The starting design is a 94-residue minibinder that lays its first two helices across a mostly helical patch of its target, a ChlI/MoxR AAA lid domain-containing protein. All structures and binding outcomes here come from a model, and none has been measured.

Target sequence: MSEPVGKYIVDLVGSTRTRRRTQVGASPRGSLAVMKLSRAKAAIDGRDFVTPDDVKRVAVPALAHRIILRPELWVQDVRGEDVVEECLDTVPTPPSVPRDE

Starting binder sequence: SRRRRRARRALVAYKEESGPVIRDLLRELRRRVRRSSDSARSVRRARRLVRRVFRILFDDAIEVFEEFLDEQVPEDSIDLDRVLRVVRVIIRLL

The binder's Val21, Leu25 and Leu29 on helix 1, with Val53, Ile56 and Leu57 on helix 2, cover a hydrophobic surface built from the target's Leu37, Ala40, Ile44, Val58 and Pro61. Salt bridges surround it: binder Glu17 pairs with target Arg29 and Arg66, binder Glu28 with target Lys41 and Arg57, and binder Asp59 with target Lys36.

The first variant, D24M on helix 1, gives stronger predicted binding than the start. The aspartate only grazes target Arg57, despite their opposite charges, whereas methionine rests against it. Arginine offers a long nonpolar stem as well as a charge, which may suit a flexible hydrophobic partner. This variant becomes the incumbent, the best design so far and the base for further mutations.

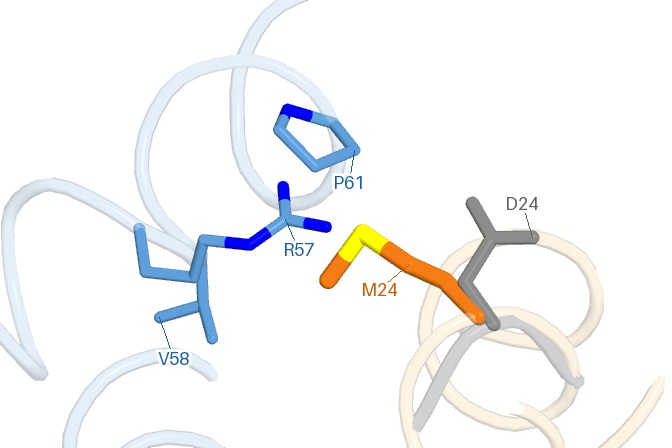
D24M beside target Arg57, Val58 and Pro61, with the old side chain gray, the new one orange and target residues blue. Dashes in these pictures mark polar contacts in a single prediction; the text counts only contacts that most of the models share.

With S18D/S39T, predicted binding is stronger again. On helix 1, Ser18 scarcely reaches target Leu37 and Arg66, while Asp18 forms a salt bridge to Arg66, which binder Glu17 gives up. Binder position 39, in a loop, has no lasting target contact before or after. The aspartate is the likelier contributor, though neither mutation is tested alone, and both are carried forward.

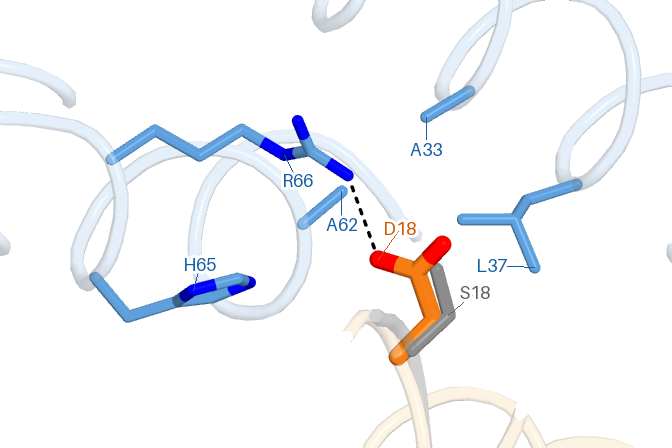
S18D with target Leu37, Ala62, His65 and Arg66.

L57Y, on helix 2, makes predicted binding much weaker and is dropped. Leucine sits against target Ala40; tyrosine lies against Lys36 and Leu37 instead. Binder Glu17 regains its bridge to target Arg66, but binder Leu25 and Val53 both lose target Ile44. The larger ring probably wedges the hydrophobic surfaces apart.

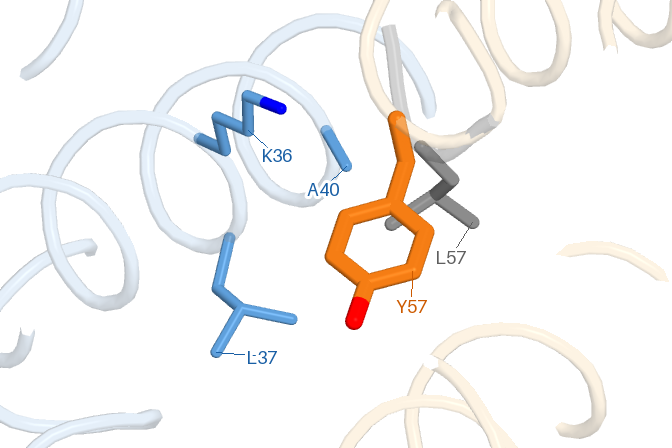
L57Y with target Lys36, Leu37 and Ala40.

For V21F, on helix 1, predicted binding is also far weaker than the incumbent's. Phenylalanine meets the same target residues as valine, namely Leu37, Val58 and Pro61. Some contacts appear elsewhere, but along the helix binder Met24, Leu25 and Glu28 lose their packing against target Arg57, Val58 and Lys41, respectively. The site seems too tight for a ring, and valine stays.

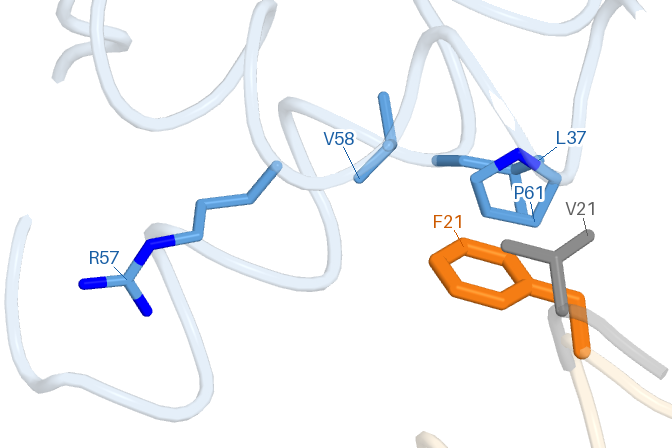
V21F among target Leu37, Arg57, Val58 and Pro61.

A13P strengthens predicted binding and joins the incumbent. Neither residue at this helix 1 position holds a target contact, yet just along the helix binder Glu17 now lies against target Arg66 and recovers its salt bridge, while binder Asp18 gains a hydrogen bond to target His65. Proline usually disturbs a helix, and here a local change in the backbone may present the two acids more favorably.

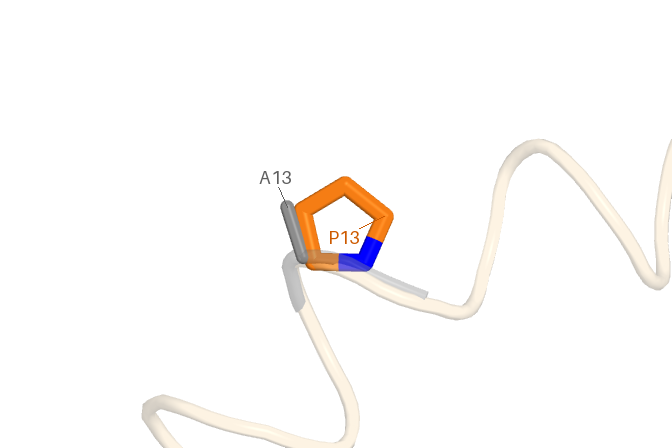
A13P, with no target residue near enough to draw.

R32T leaves predicted binding about the same and is not kept. At the start, this helix 1 arginine hydrogen-bonds to the backbone of target Ile44 and Asp45, but in the incumbent it merely brushes them and Gly46. Threonine just reaches target Ile44, so there appears to be little to lose.

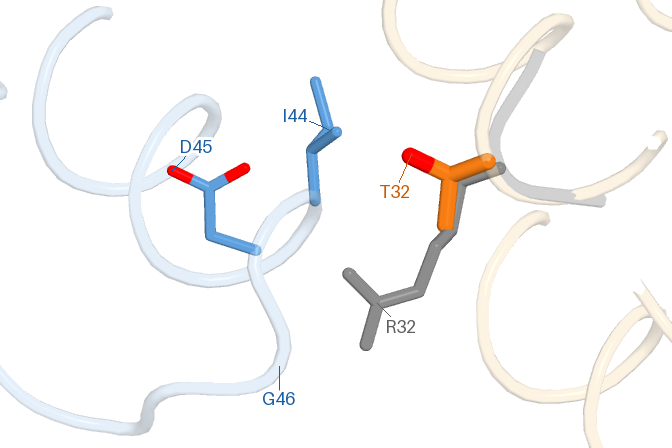
R32T near target Ile44, Asp45 and Gly46.

The helix 1 pair D18Q/L25W yields much weaker predicted binding and is discarded. Gln18 trades the aspartate's links to target His65 and Arg66 for contact with Leu37 and a hydrogen bond to the Ala62 backbone. Trp25 keeps leucine's contacts with target Lys41, Ile44 and Val58, but now meets Leu37 through a backbone hydrogen bond. Binder Glu17, Val21 and Met24 each lose some packing. Lost charge, added bulk or both could be responsible.

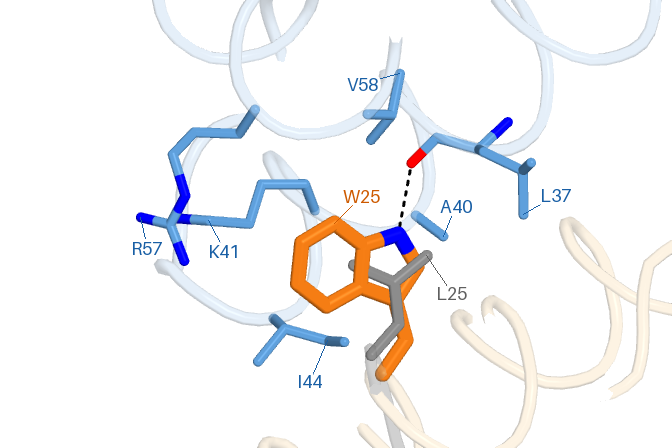
L25W amid target Leu37, Lys41, Ile44 and Val58.

Predicted binding is essentially unchanged by I90L. This helix 4 position does not engage the target with either side chain, which fits the neutral outcome, and the incumbent stands.

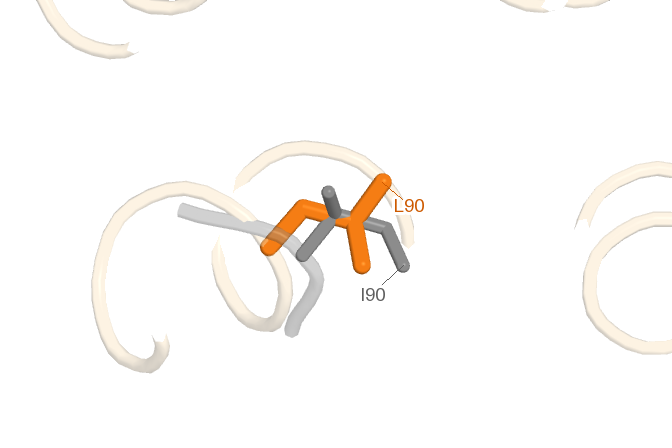
I90L, with no target residue within drawing range.

R32N likewise makes no real difference to predicted binding. Asparagine hydrogen-bonds to the backbone of target Ile44, which arginine only skims. A bond at the edge of an interface may do little more than replace one to water. The binder keeps Arg32.

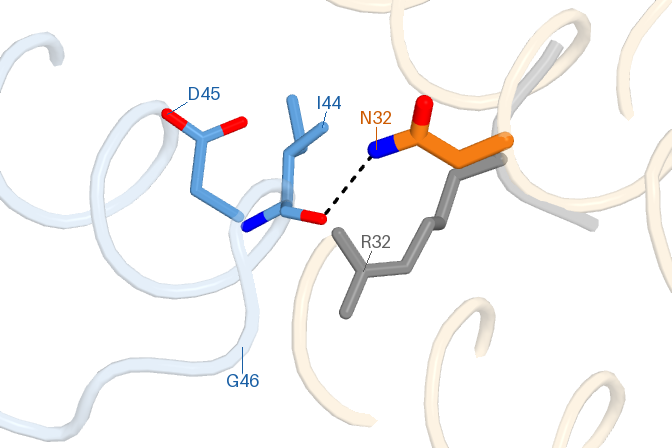
R32N alongside target Ile44, Asp45 and Gly46.

With E28D, predicted binding stays level, so the incumbent is retained. The shorter acid on helix 1 preserves the salt bridges to target Lys41 and Arg57, moves its packing from Lys41 to Ile44, and is no longer close to the like charge of target Asp45. Binder Met24 picks up target Val58, while binder Glu17 stops packing against target Arg66. These shifts may cancel or simply matter little.

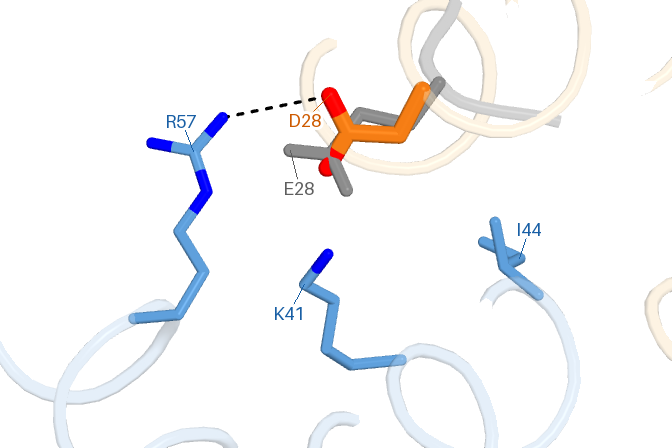
E28D with target Lys41, Ile44 and Arg57.

Y14E/R52E weakens predicted binding sharply, and neither mutation is kept. On helix 1, Tyr14 has a glancing contact with target Lys36 that glutamate lacks. On helix 2, Arg52 lies against target Ala43 and hydrogen-bonds to the backbone of Arg47, whereas Glu52 hardly reaches Ala43. Binder Glu17 also loses its hold on target Arg66. Glutamate cannot donate hydrogen bonds as arginine does, a plausible cost, but the two mutations cannot be judged separately.

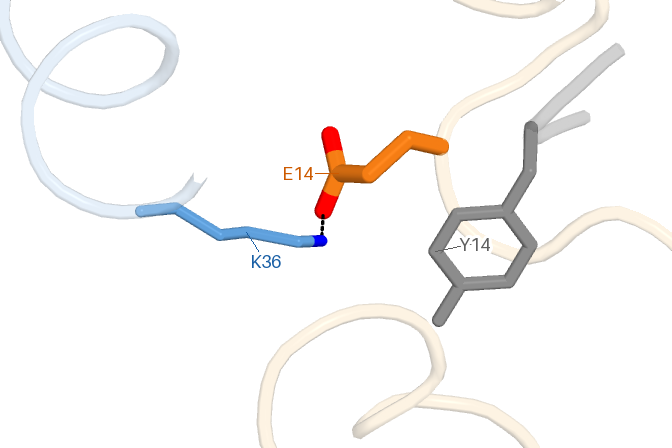
Y14E near target Lys36.

Predicted binding is much weaker for D18K/M24V, which is set aside. Lys18 forfeits the aspartate's bonds to target His65 and Arg66 and brings a positive charge close to target Lys36. Val24, shorter than methionine, only grazes target Arg57. Binder Glu17 and Leu25 lose packing too. Both charge reversal in a basic neighborhood and loss of reach probably hurt, in unknown proportions.

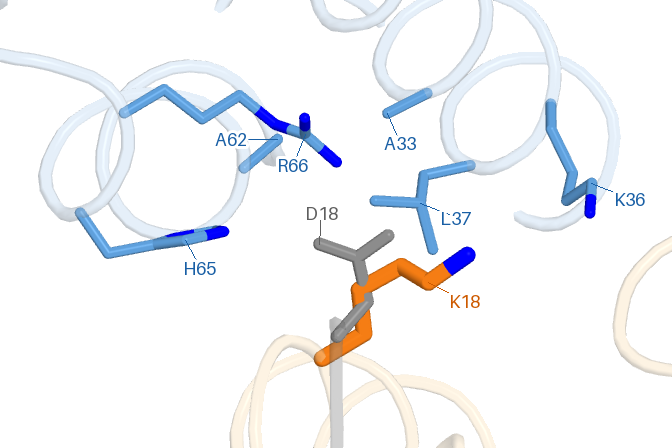
D18K with target Lys36, Leu37, His65 and Arg66.

L29G/I56M gives far weaker predicted binding, leaving the incumbent in place. Beforehand, binder Leu29 covers target Ile44, and binder Ile56 lies across target Lys36, Arg39 and Ala40. The variant cannot be placed reliably on the target, so there are no new contacts to interpret. Glycine removes a hydrophobic side chain and tends to destabilize helices, but methionine may share the blame.

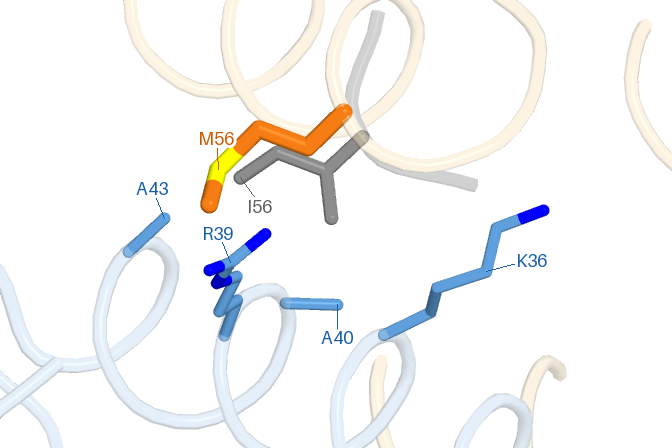
I56M with target Lys36, Arg39, Ala40 and Ala43.

After E28S, predicted binding is about where it was. Serine gives up the salt bridges to target Lys41 and Arg57 and makes only faint contact with Ile44, and binder Met24 also comes off target Arg57. The bridges apparently add little net benefit, perhaps because the nearby target Asp45 repels the glutamate. The mutation is not adopted.

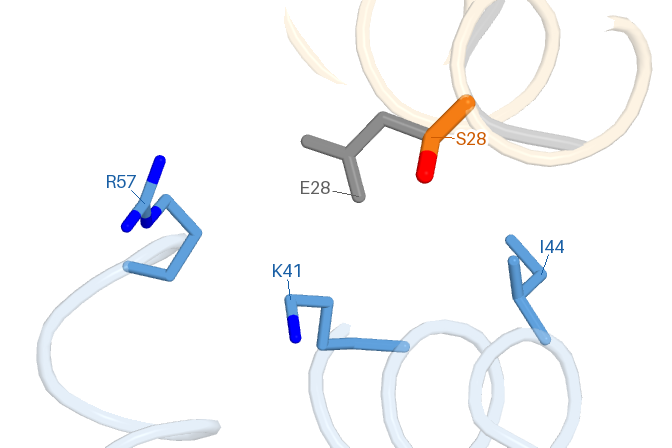
E28S beside target Lys41, Ile44 and Arg57.

I22W, on helix 1, leads to much weaker predicted binding and is rejected. Isoleucine makes only marginal contact with target Leu37. Tryptophan reaches target Lys36, but binder Val21 loses target Val58 and binder Glu17 no longer rests against target Arg66. As at binder positions 21 and 57, the ring seems to find room at the expense of the surrounding fit.

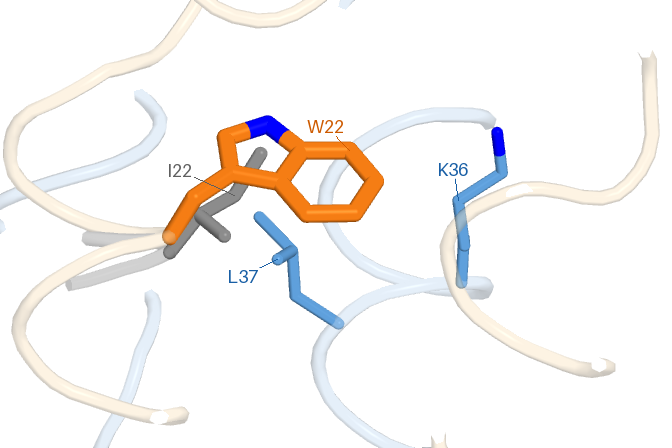
I22W next to target Lys36 and Leu37.

E28Q roughly matches the incumbent in predicted binding and does not replace it. Glutamine lies against target Lys41 and hydrogen-bonds to it in place of the salt bridges, while binder Val21 and Met24 slip off target Val58 and Arg57, respectively. Again, binder position 28 appears not to need a charge.

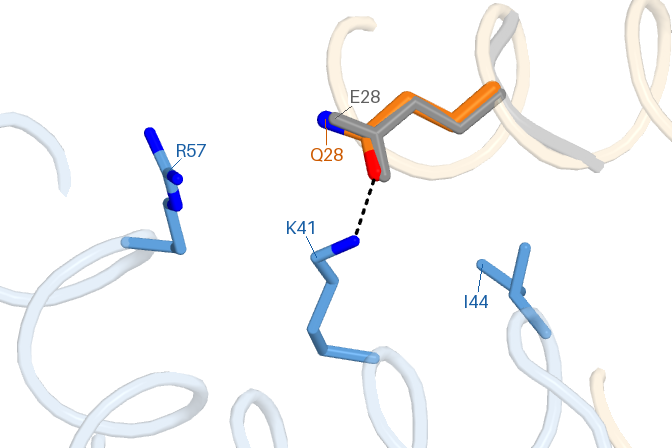
E28Q with target Lys41, Ile44 and Arg57.

For I56T, on helix 2, predicted binding holds steady. Threonine retains isoleucine's contacts with target Arg39 and Ala40 and loses the one with Lys36. Its similar branched shape may preserve enough of the fit, but with no gain the isoleucine stays.

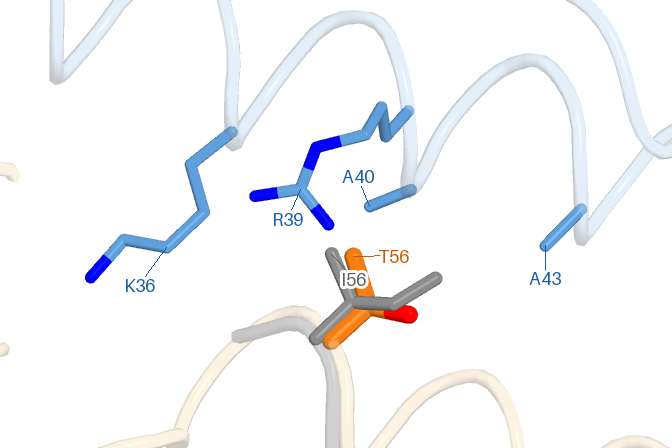
I56T alongside target Lys36, Arg39, Ala40 and Ala43.

D59S has no appreciable effect on predicted binding and is left out. The loop aspartate forms a salt bridge with target Lys36, while serine finds no stable partner. That ion pair is probably exposed to solvent, where its net contribution would be small.

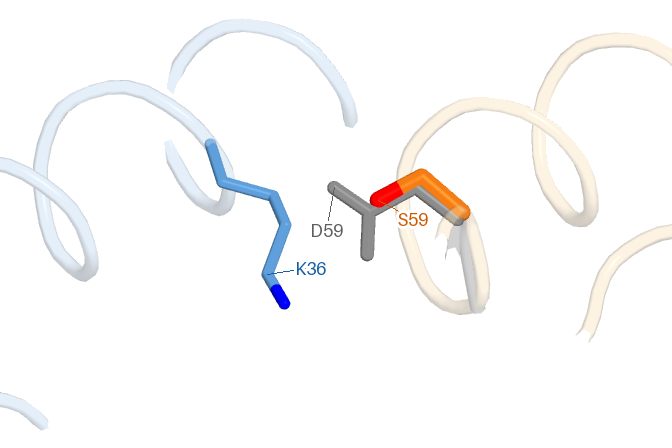
D59S near target Lys36.

With L93F, predicted binding is neither clearly stronger nor weaker, and the incumbent remains. Neither side chain at this helix 4 position maintains contact with the target. Binder Glu17 loses its packing against target Arg66, an indirect change that the contacts do not explain.

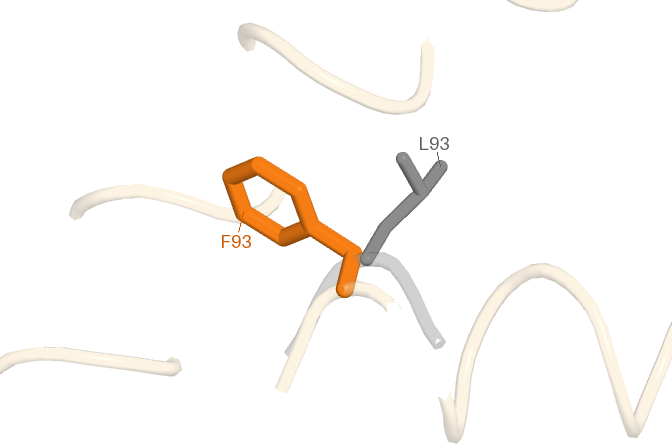
L93F, with no target residue close enough to show.

The best design overall carries A13P/S18D/D24M/S39T. Its predicted binding is much stronger than that of the start, and its interface is modelled with confidence.

Final binder sequence: SRRRRRARRALVPYKEEDGPVIRMLLRELRRRVRRSSDTARSVRRARRLVRRVFRILFDDAIEVFEEFLDEQVPEDSIDLDRVLRVVRVIIRLL

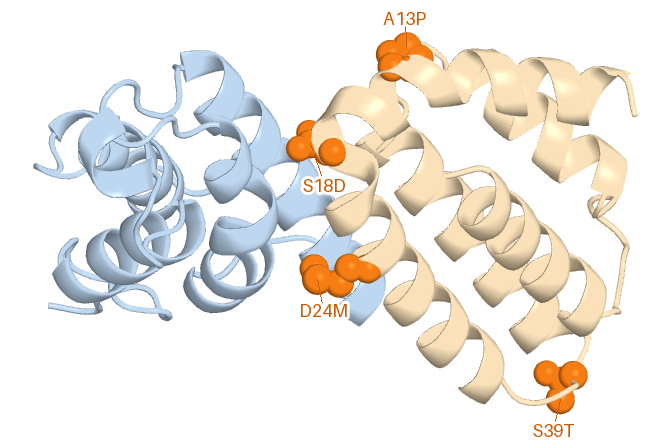
The final complex, with the target pale blue, the binder pale orange and the side chains of A13P/S18D/D24M/S39T as orange spheres.

Against this target, the predictions favor an aliphatic core of moderate size: binder Val21, Leu25, Leu29, Val53 and Leu57 over target Leu37, Ala40, Ile44, Val58 and Pro61, with either isoleucine or threonine at binder position 56. Beside target Arg57 they prefer methionine to aspartate at binder position 24, although some variants lose that contact without penalty. They also favor acids at binder positions 17 and 18, facing target His65 and Arg66, apparently helped by Pro13. Binder positions 28, 32 and 59 tolerate the polar replacements tried, so their charges look dispensable.

The main thing to avoid is aromatic bulk at binder positions 21, 22 and 57, and possibly 25. On the less certain evidence of paired mutations, the predictions also argue against removing the acid at binder position 18, placing glutamates at 14 and 52, or cutting Leu29 back to glycine.